Client: An isoleucine, flanked by a serine and a leucine in a helix, marks this site on a response regulator from Lactobacillaceae. I want to bind it with a nanobody.

The target sequence: MFPIYLLEDDSKQRANFAAIIKNTIMIHDLAMGLICETDNSQTLMNFVDQTHQGLFFLDMQIGKQKDEGLSTAMKIREQIVGAQIVFITTHDELSILTLERKVSPLDYILKDKGLDNIKQNIIEDILKVNDLLKSDEYKRENMFNYHIGTQYYSIPISEIIYLSTSKLNPHRVTLITKTKRPNLSAI

The starting nanobody: QVKLEESGGGLVQAGGSLRLSCAASGRTISDLGMGWFRQTPGKERELVAAINWSGSLTHYADSVKGRFTISRDNAKSTVYLQMNSLKPEDTAVYYCAAADLKTKAFYWGPGTQVTVSS

Computed backbone of the complex, before any changes:
Amino acid sequence: MFPIYLLEDDSKQRANFAAIIKNTIMIHDLAMGLICETDNSQTLMNFVDQTHQGLFFLDMQIGKQKDEGLSTAMKIREQIVGAQIVFITTHDELSILTLERKVSPLDYILKDKGLDNIKQNIIEDILKVNDLLKSDEYKRENMFNYHIGTQYYSIPISEIIYLSTSKLNPHRVTLITKTKRPNLSAI
Amino acid sequence: QVKLEESGGGLVQAGGSLRLSCAASGRTISDLGMGWFRQTPGKERELVAAINWSGSLTHYADSVKGRFTISRDNAKSTVYLQMNSLKPEDTAVYYCAAADLKTKAFYWGPGTQVTVSS
Repeated sequence: MFPIYLLEDDSKQRANFAAIIKNTIMIHDLAMGLICETDNSQTLMNFVDQTHQGLFFLDMQIGKQKDEGLSTAMKIREQIVGAQIVFITTHDELSILTLERKVSPLDYILKDKGLDNIKQNIIEDILKVNDLLKSDEYKRENMFNYHIGTQYYSIPISEIIYLSTSKLNPHRVTLITKTKRPNLSAI
Repeated sequence: QVKLEESGGGLVQAGGSLRLSCAASGRTISDLGMGWFRQTPGKERELVAAINWSGSLTHYADSVKGRFTISRDNAKSTVYLQMNSLKPEDTAVYYCAAADLKTKAFYWGPGTQVTVSS
């Protein structure tokens, strides 16, 4: 189950956004779940410490801090390189920092364009992430993984021509691929 | 696609004022977020002030709040930084920056030196 997180300090807006997320998951029968909906960035970060993936909907301003959501996004990006980050905010003056800091958000949803616009963009972003997950799952099913010492490698199964063993070096396996590869030792 | 050029830097005594200008060419800035950053030798660039596309919202670093004011004139494709009550700690190269949220493009000016003597 792919986790979705929501950080928004206005309780009415938080409830509206959470409902949109939950309904989208249910209507499309997605393998996702809204794990956290909170007004507190530290509560969110407690989940981030225990996960390696997620879709994060963040307001820029939490309480009096106009950039609390940006700070949270930077911490998420540091811990989870592949995190999907969406800002839902009225504070587009801070957007220049998200680009300068290379947070690389998936989307910015401006609150002042109305709830229908917010809803449509939340739905689109969830479906976009779901499509990315399907693509990643397909790649994993079609990949051969191996290592040489402590170095890990992954190649498409379609690149493998054959595997063989050596009687002179019984712990050595030779992997031949369509692109030239060195001999490998397993075990 | 946008070219930024700063002006108005120079030497000023502590307590003085300077006004920086950032002229944009190549396209209008009316749909861009704009900002001023500064950098001292050996440190990373830091945000000084930011302003949204319409000028309706601004943000300032804590170290400059109440002393600096960012503004924009979209008709002239120009962004300003009014710097009052300058301190030696404000000595830096000041960079204008522009951000396009739609294309995720980010642009820097070449920078202008501001030196505040004690």

Consultant: That is the target's Ile96. Numbering runs sequentially along each chain, with no antibody scheme. All structures and outcomes here are computer predictions, with binding judged by a modelled interface score rather than measured. The starting nanobody has no reliable pose.

Client: What does G35P do, in the nanobody's CDR1?

Consultant: It ranks lower than the start. Proline restricts a backbone that glycine leaves flexible, but neither version docks convincingly, so contacts offer no explanation.

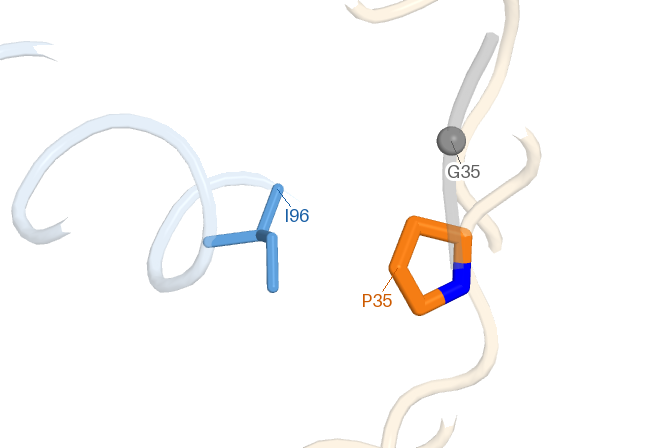
G35P near target Ile96, with the old side chain gray, the new one orange and target residues blue. In every panel, a dashed line is a polar contact in that particular model; only those that persist from model to model count as bonds in the text.

Client: How about G33V in CDR1, with N52A and T58R in CDR2?

Consultant: That mutant is inferior by the score. Its placement remains uncertain, and no single change can be blamed.

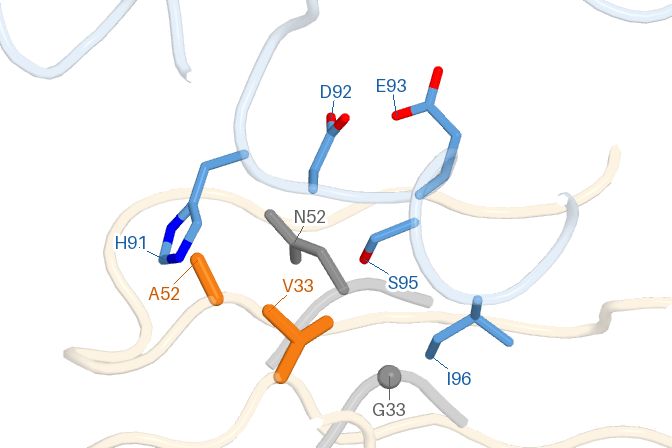
G33V and N52A near target Asp92, Glu93 and Ile96.

Client: And G35Y, an aromatic ring in CDR1?

Consultant: Predicted affinity falls, again without a dependable pose. Nanobody position 35 may prefer glycine, though that is only an inference.

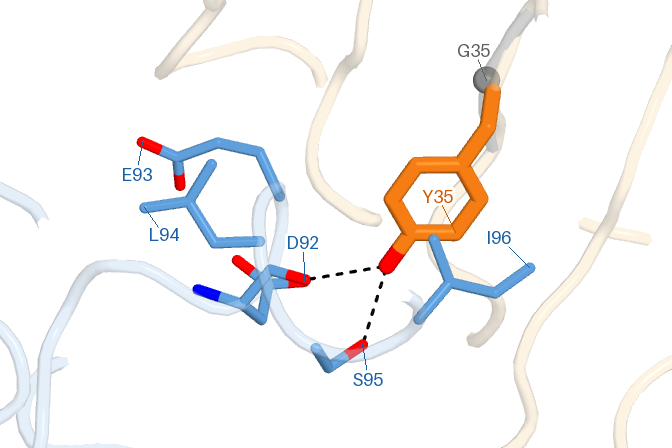
G35Y near target Asp92 through Ile96, with the old binder laid onto the new pose.

Client: What about F106A, in CDR3?

Consultant: It is less likely to bind, by the model. Alanine gives up a broad hydrophobic ring, but with no settled pose I cannot name a lost contact.

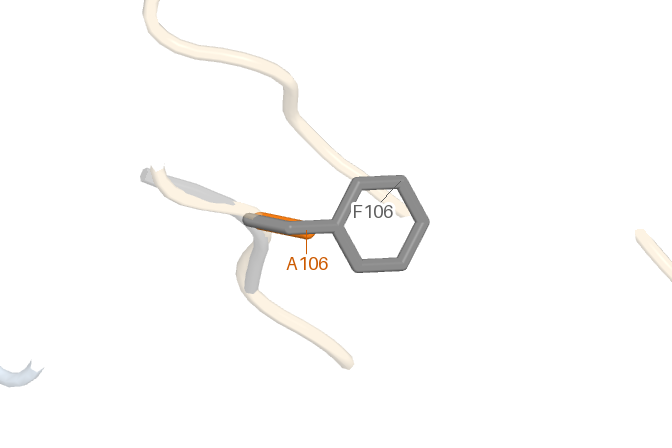
F106A, with the old binder laid onto the new pose and no target residue close enough to draw.

Client: And W53P, in CDR2?

Consultant: It ranks far higher and becomes the current lead. A credible pose appears, although the new proline only grazes target Asp92. Removing the bulky tryptophan or stiffening the loop may let the rest of the nanobody settle.

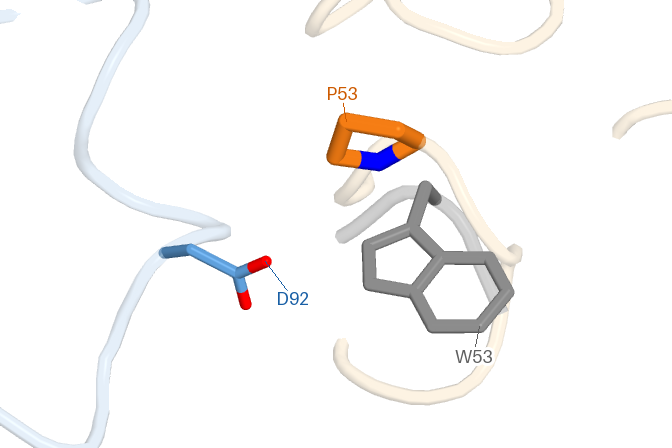
W53P beside target Asp92.

Client: Keeping that, what does L57K do in CDR2?

Consultant: Predicted affinity rises, so it joins the current lead. Leucine only lay against target Glu93. Lysine keeps that contact, forms salt bridges with Asp92 and Asp112, and hydrogen-bonds to the Thr90 backbone. A positive charge seems well suited to this acidic patch.

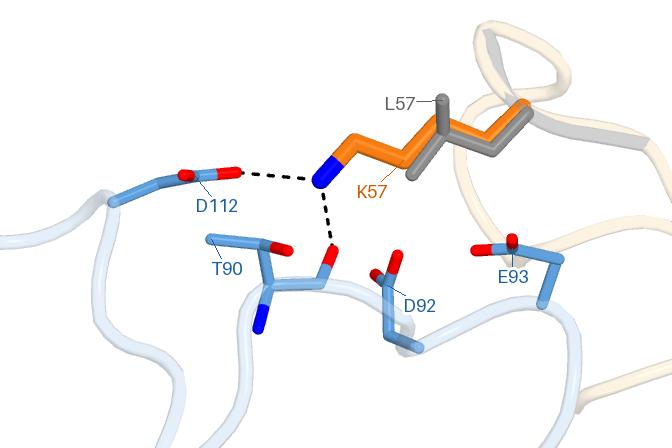
L57K among target Thr90, Asp92, Glu93 and Asp112.

Client: What of A97L, A98E and L101S together in CDR3?

Consultant: The mutant is far inferior by the score. Both alanines only brushed target Ile96; the new leucine presses against it, while the glutamate finds no lasting partner. Serine loses the hold that nanobody Leu101 had on target Ser95, Leu99 and Tyr108. That loss is a plausible cause, though not isolated here.

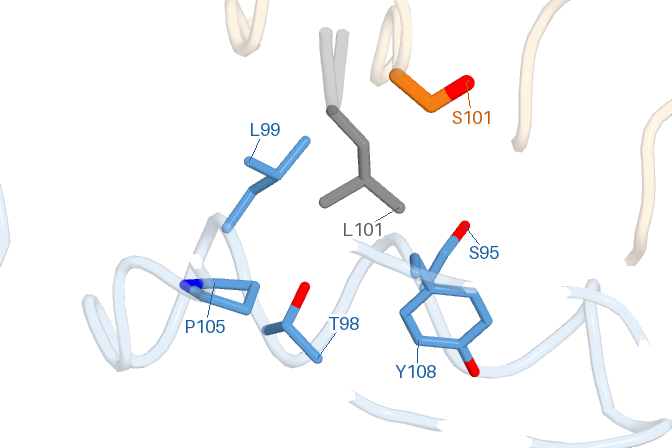
L101S near target Ser95, Leu99 and Tyr108.

Client: And A50E, in CDR2?

Consultant: It ranks lower. Alanine hardly reached target Glu93 and Ile96. Glutamate lies along Glu93 through Ile96, hydrogen-bonding to Ser95 and the backbone from Ser95 to Leu97, while nanobody Phe37 slips from target Leu97 to Ile96. Burying a negative charge near an acidic patch may cost more than those bonds repay.

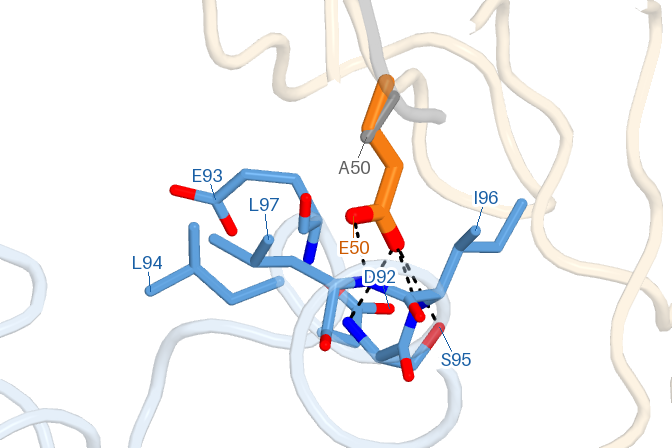
A50E beside target Asp92 through Leu97.

Client: How do T58P in CDR2, and K104R and F106P in CDR3, fare together?

Consultant: Predicted affinity drops. Pro58 loses threonine's faint touch on target Lys66 and Glu93. Arg104 turns lysine's light contacts into hydrogen bonds with the target's Pro105 and Leu106 backbone and a salt bridge with Asp107. But Pro106 reaches only target Leu99, where phenylalanine also covered Ile96 and Glu100, and nanobody Lys57 loses target Asp112. Those losses may outweigh the gains.

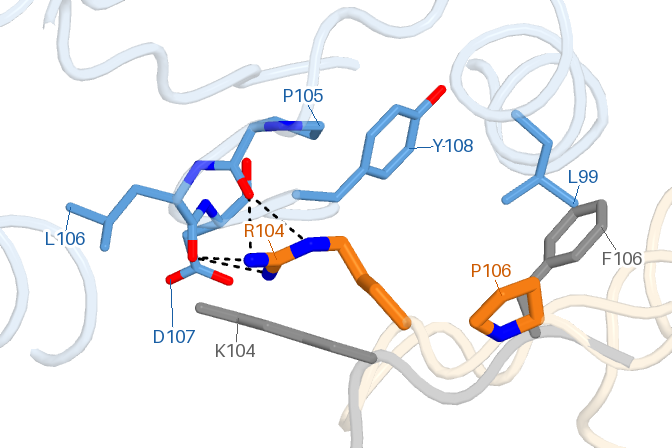
K104R and F106P near target Leu99, Pro105, Leu106 and Asp107, with the old binder laid onto the new pose.

Client: And G35L in CDR1, with L101N and F106H in CDR3?

Consultant: By the model, it is far less likely to bind, and the pose becomes unreliable. The glycine sat just within reach of target Ile96, so leucine may crowd it. The other changes put more polar groups where hydrophobic ones covered target Leu99. Their effects cannot be separated.

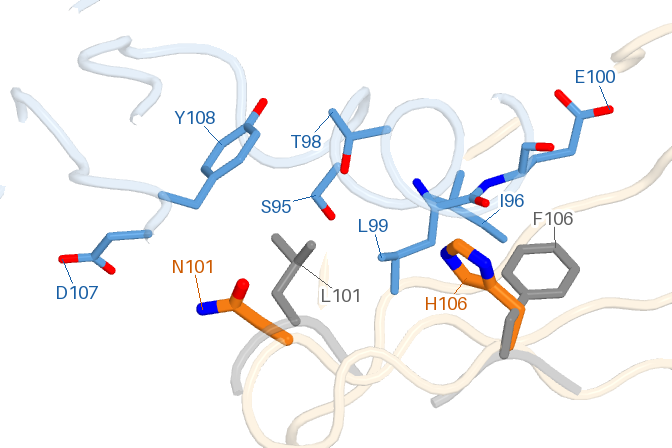
L101N and F106H near target Ile96, Leu99 and Tyr108, with the mutant laid onto the earlier design's pose.

Client: What about T58N in CDR2, with A99K and L101N in CDR3?

Consultant: That ranks far lower, and the pose moves. Asn58 gains a backbone hydrogen bond to target Lys66, and Lys99 extends alanine's contact with Ile96 to Ser95. Asn101 hydrogen-bonds to the target's Tyr108 backbone but gives up Ser95 and Leu99. Nanobody Lys57 also loses its salt bridge with target Asp112. The new polar contacts apparently cannot compensate.

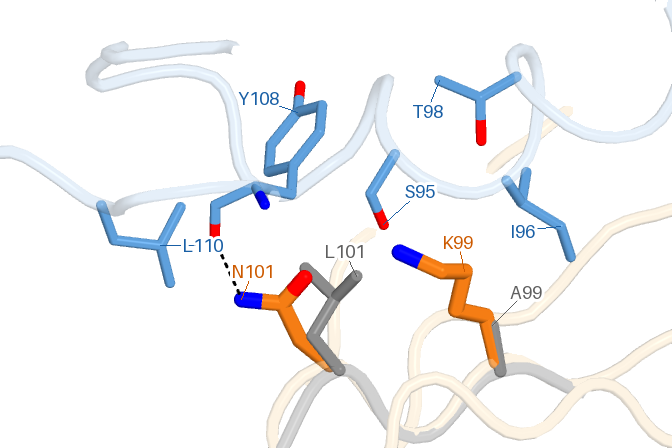
L101N and A99K near target Ser95, Ile96 and Tyr108, with the old binder laid onto the new pose.

Client: And N52G and T58Y in CDR2, with L101I in CDR3?

Consultant: This mutant is superior by the score, and the current lead takes all three. Glycine drops asparagine's hydrogen bond to target Asp92, and nanobody Lys57 loses its salt bridge there, but nanobody Pro53 now rests on Asp92 and Ser54 hydrogen-bonds to it. Tyr58 adds a backbone hydrogen bond to target Lys66, while Ile101 keeps leucine's partners. A closer CDR2 fit may be the reason, but the credit belongs to the set.

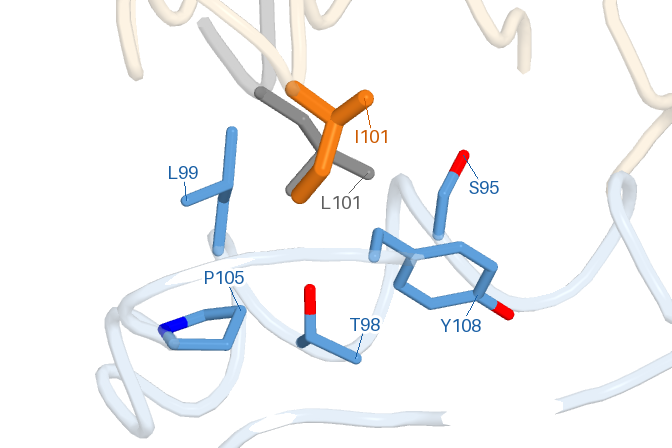
L101I against target Ser95, Leu99 and Tyr108.

Client: From there, what does K104L do in CDR3?

Consultant: Predicted affinity falls. Leucine still touches target Leu99 but cannot make lysine's hydrogen bond to the Pro105 backbone, and nanobody Ile101 loses target Leu99. This spot seems to want a polar tip on a long chain.

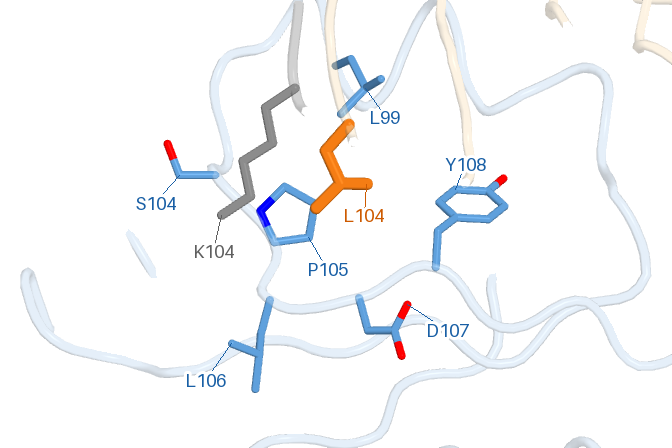
K104L near target Leu99 and Pro105.

Client: And H59Y, in CDR2?

Consultant: It is inferior by the score. Histidine touched target Leu94 and Lys66 and hydrogen-bonded to the latter. Tyrosine keeps only Leu94, and nanobody Phe37 loses target Leu97. The smaller ring probably places its polar atom better.

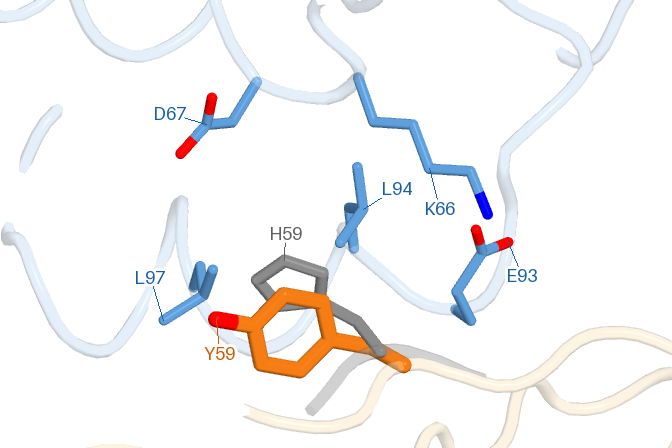
H59Y near target Lys66 and Leu94.

Client: What about I101F, in CDR3?

Consultant: Predicted affinity falls sharply. Isoleucine nestled against target Ser95, Leu99 and Tyr108, whereas phenylalanine meets only Tyr108. Both are hydrophobic, so shape appears to matter too.

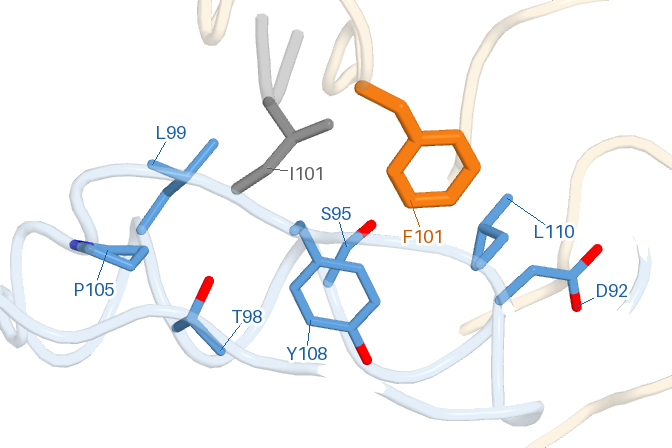
I101F near target Ser95, Leu99 and Tyr108.

Client: And A99R, also in CDR3?

Consultant: It is much less likely to bind, by the model. Arginine trades alanine's contact with target Ile96 for a hydrogen bond to Thr98. Nanobody Ile101 loses target Leu99, and Ser54 loses its backbone bond to Asp92. A long, charged chain seems to unsettle the fit, consistent with the mutant carrying lysine here.

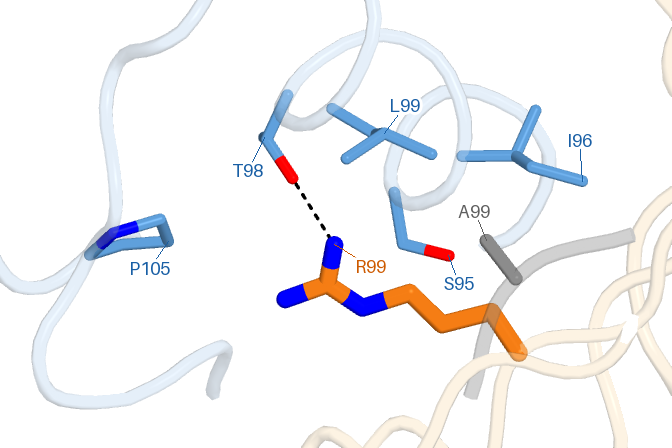
A99R near target Ile96, Thr98 and Leu99.

Client: Which design is best overall?

Consultant: The one carrying N52G, W53P, L57K, T58Y and L101I. It ranks far above the start, with a confidently predicted interface.

Its sequence: QVKLEESGGGLVQAGGSLRLSCAASGRTISDLGMGWFRQTPGKERELVAAIGPSGSKYHYADSVKGRFTISRDNAKSTVYLQMNSLKPEDTAVYYCAAADIKTKAFYWGPGTQVTVSS

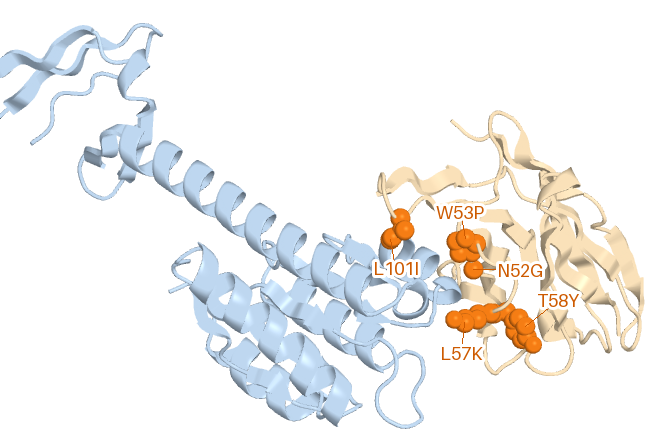
The final complex, with the target pale blue, the binder pale orange and side chains that differ from the start as orange spheres.

Client: So what does this target want from a binder?

Consultant: The predictions favor hydrophobic cover for the helix around target Ile96, Leu97 and Leu99. The nanobody supplies it with a small Ala99, an aliphatic Ile101 and an aromatic Phe106, while framework Phe37 and Leu47 meet target Leu97 and framework Trp108 meets Glu100.

Around that core, they favor well-placed polar groups: nanobody Lys57 for target Thr90 and Asp112, Ser54 beside Pro53 for Asp92, His59 and the Tyr58 backbone for Lys66, and Lys104 for the Pro105 backbone.

They disfavor replacing nanobody Gly35, tryptophan at 53, glutamate at 50, long charged chains at 99, and phenylalanine or probably polar residues at 101. Extra hydrogen bonds do not reliably help when the surrounding packing suffers.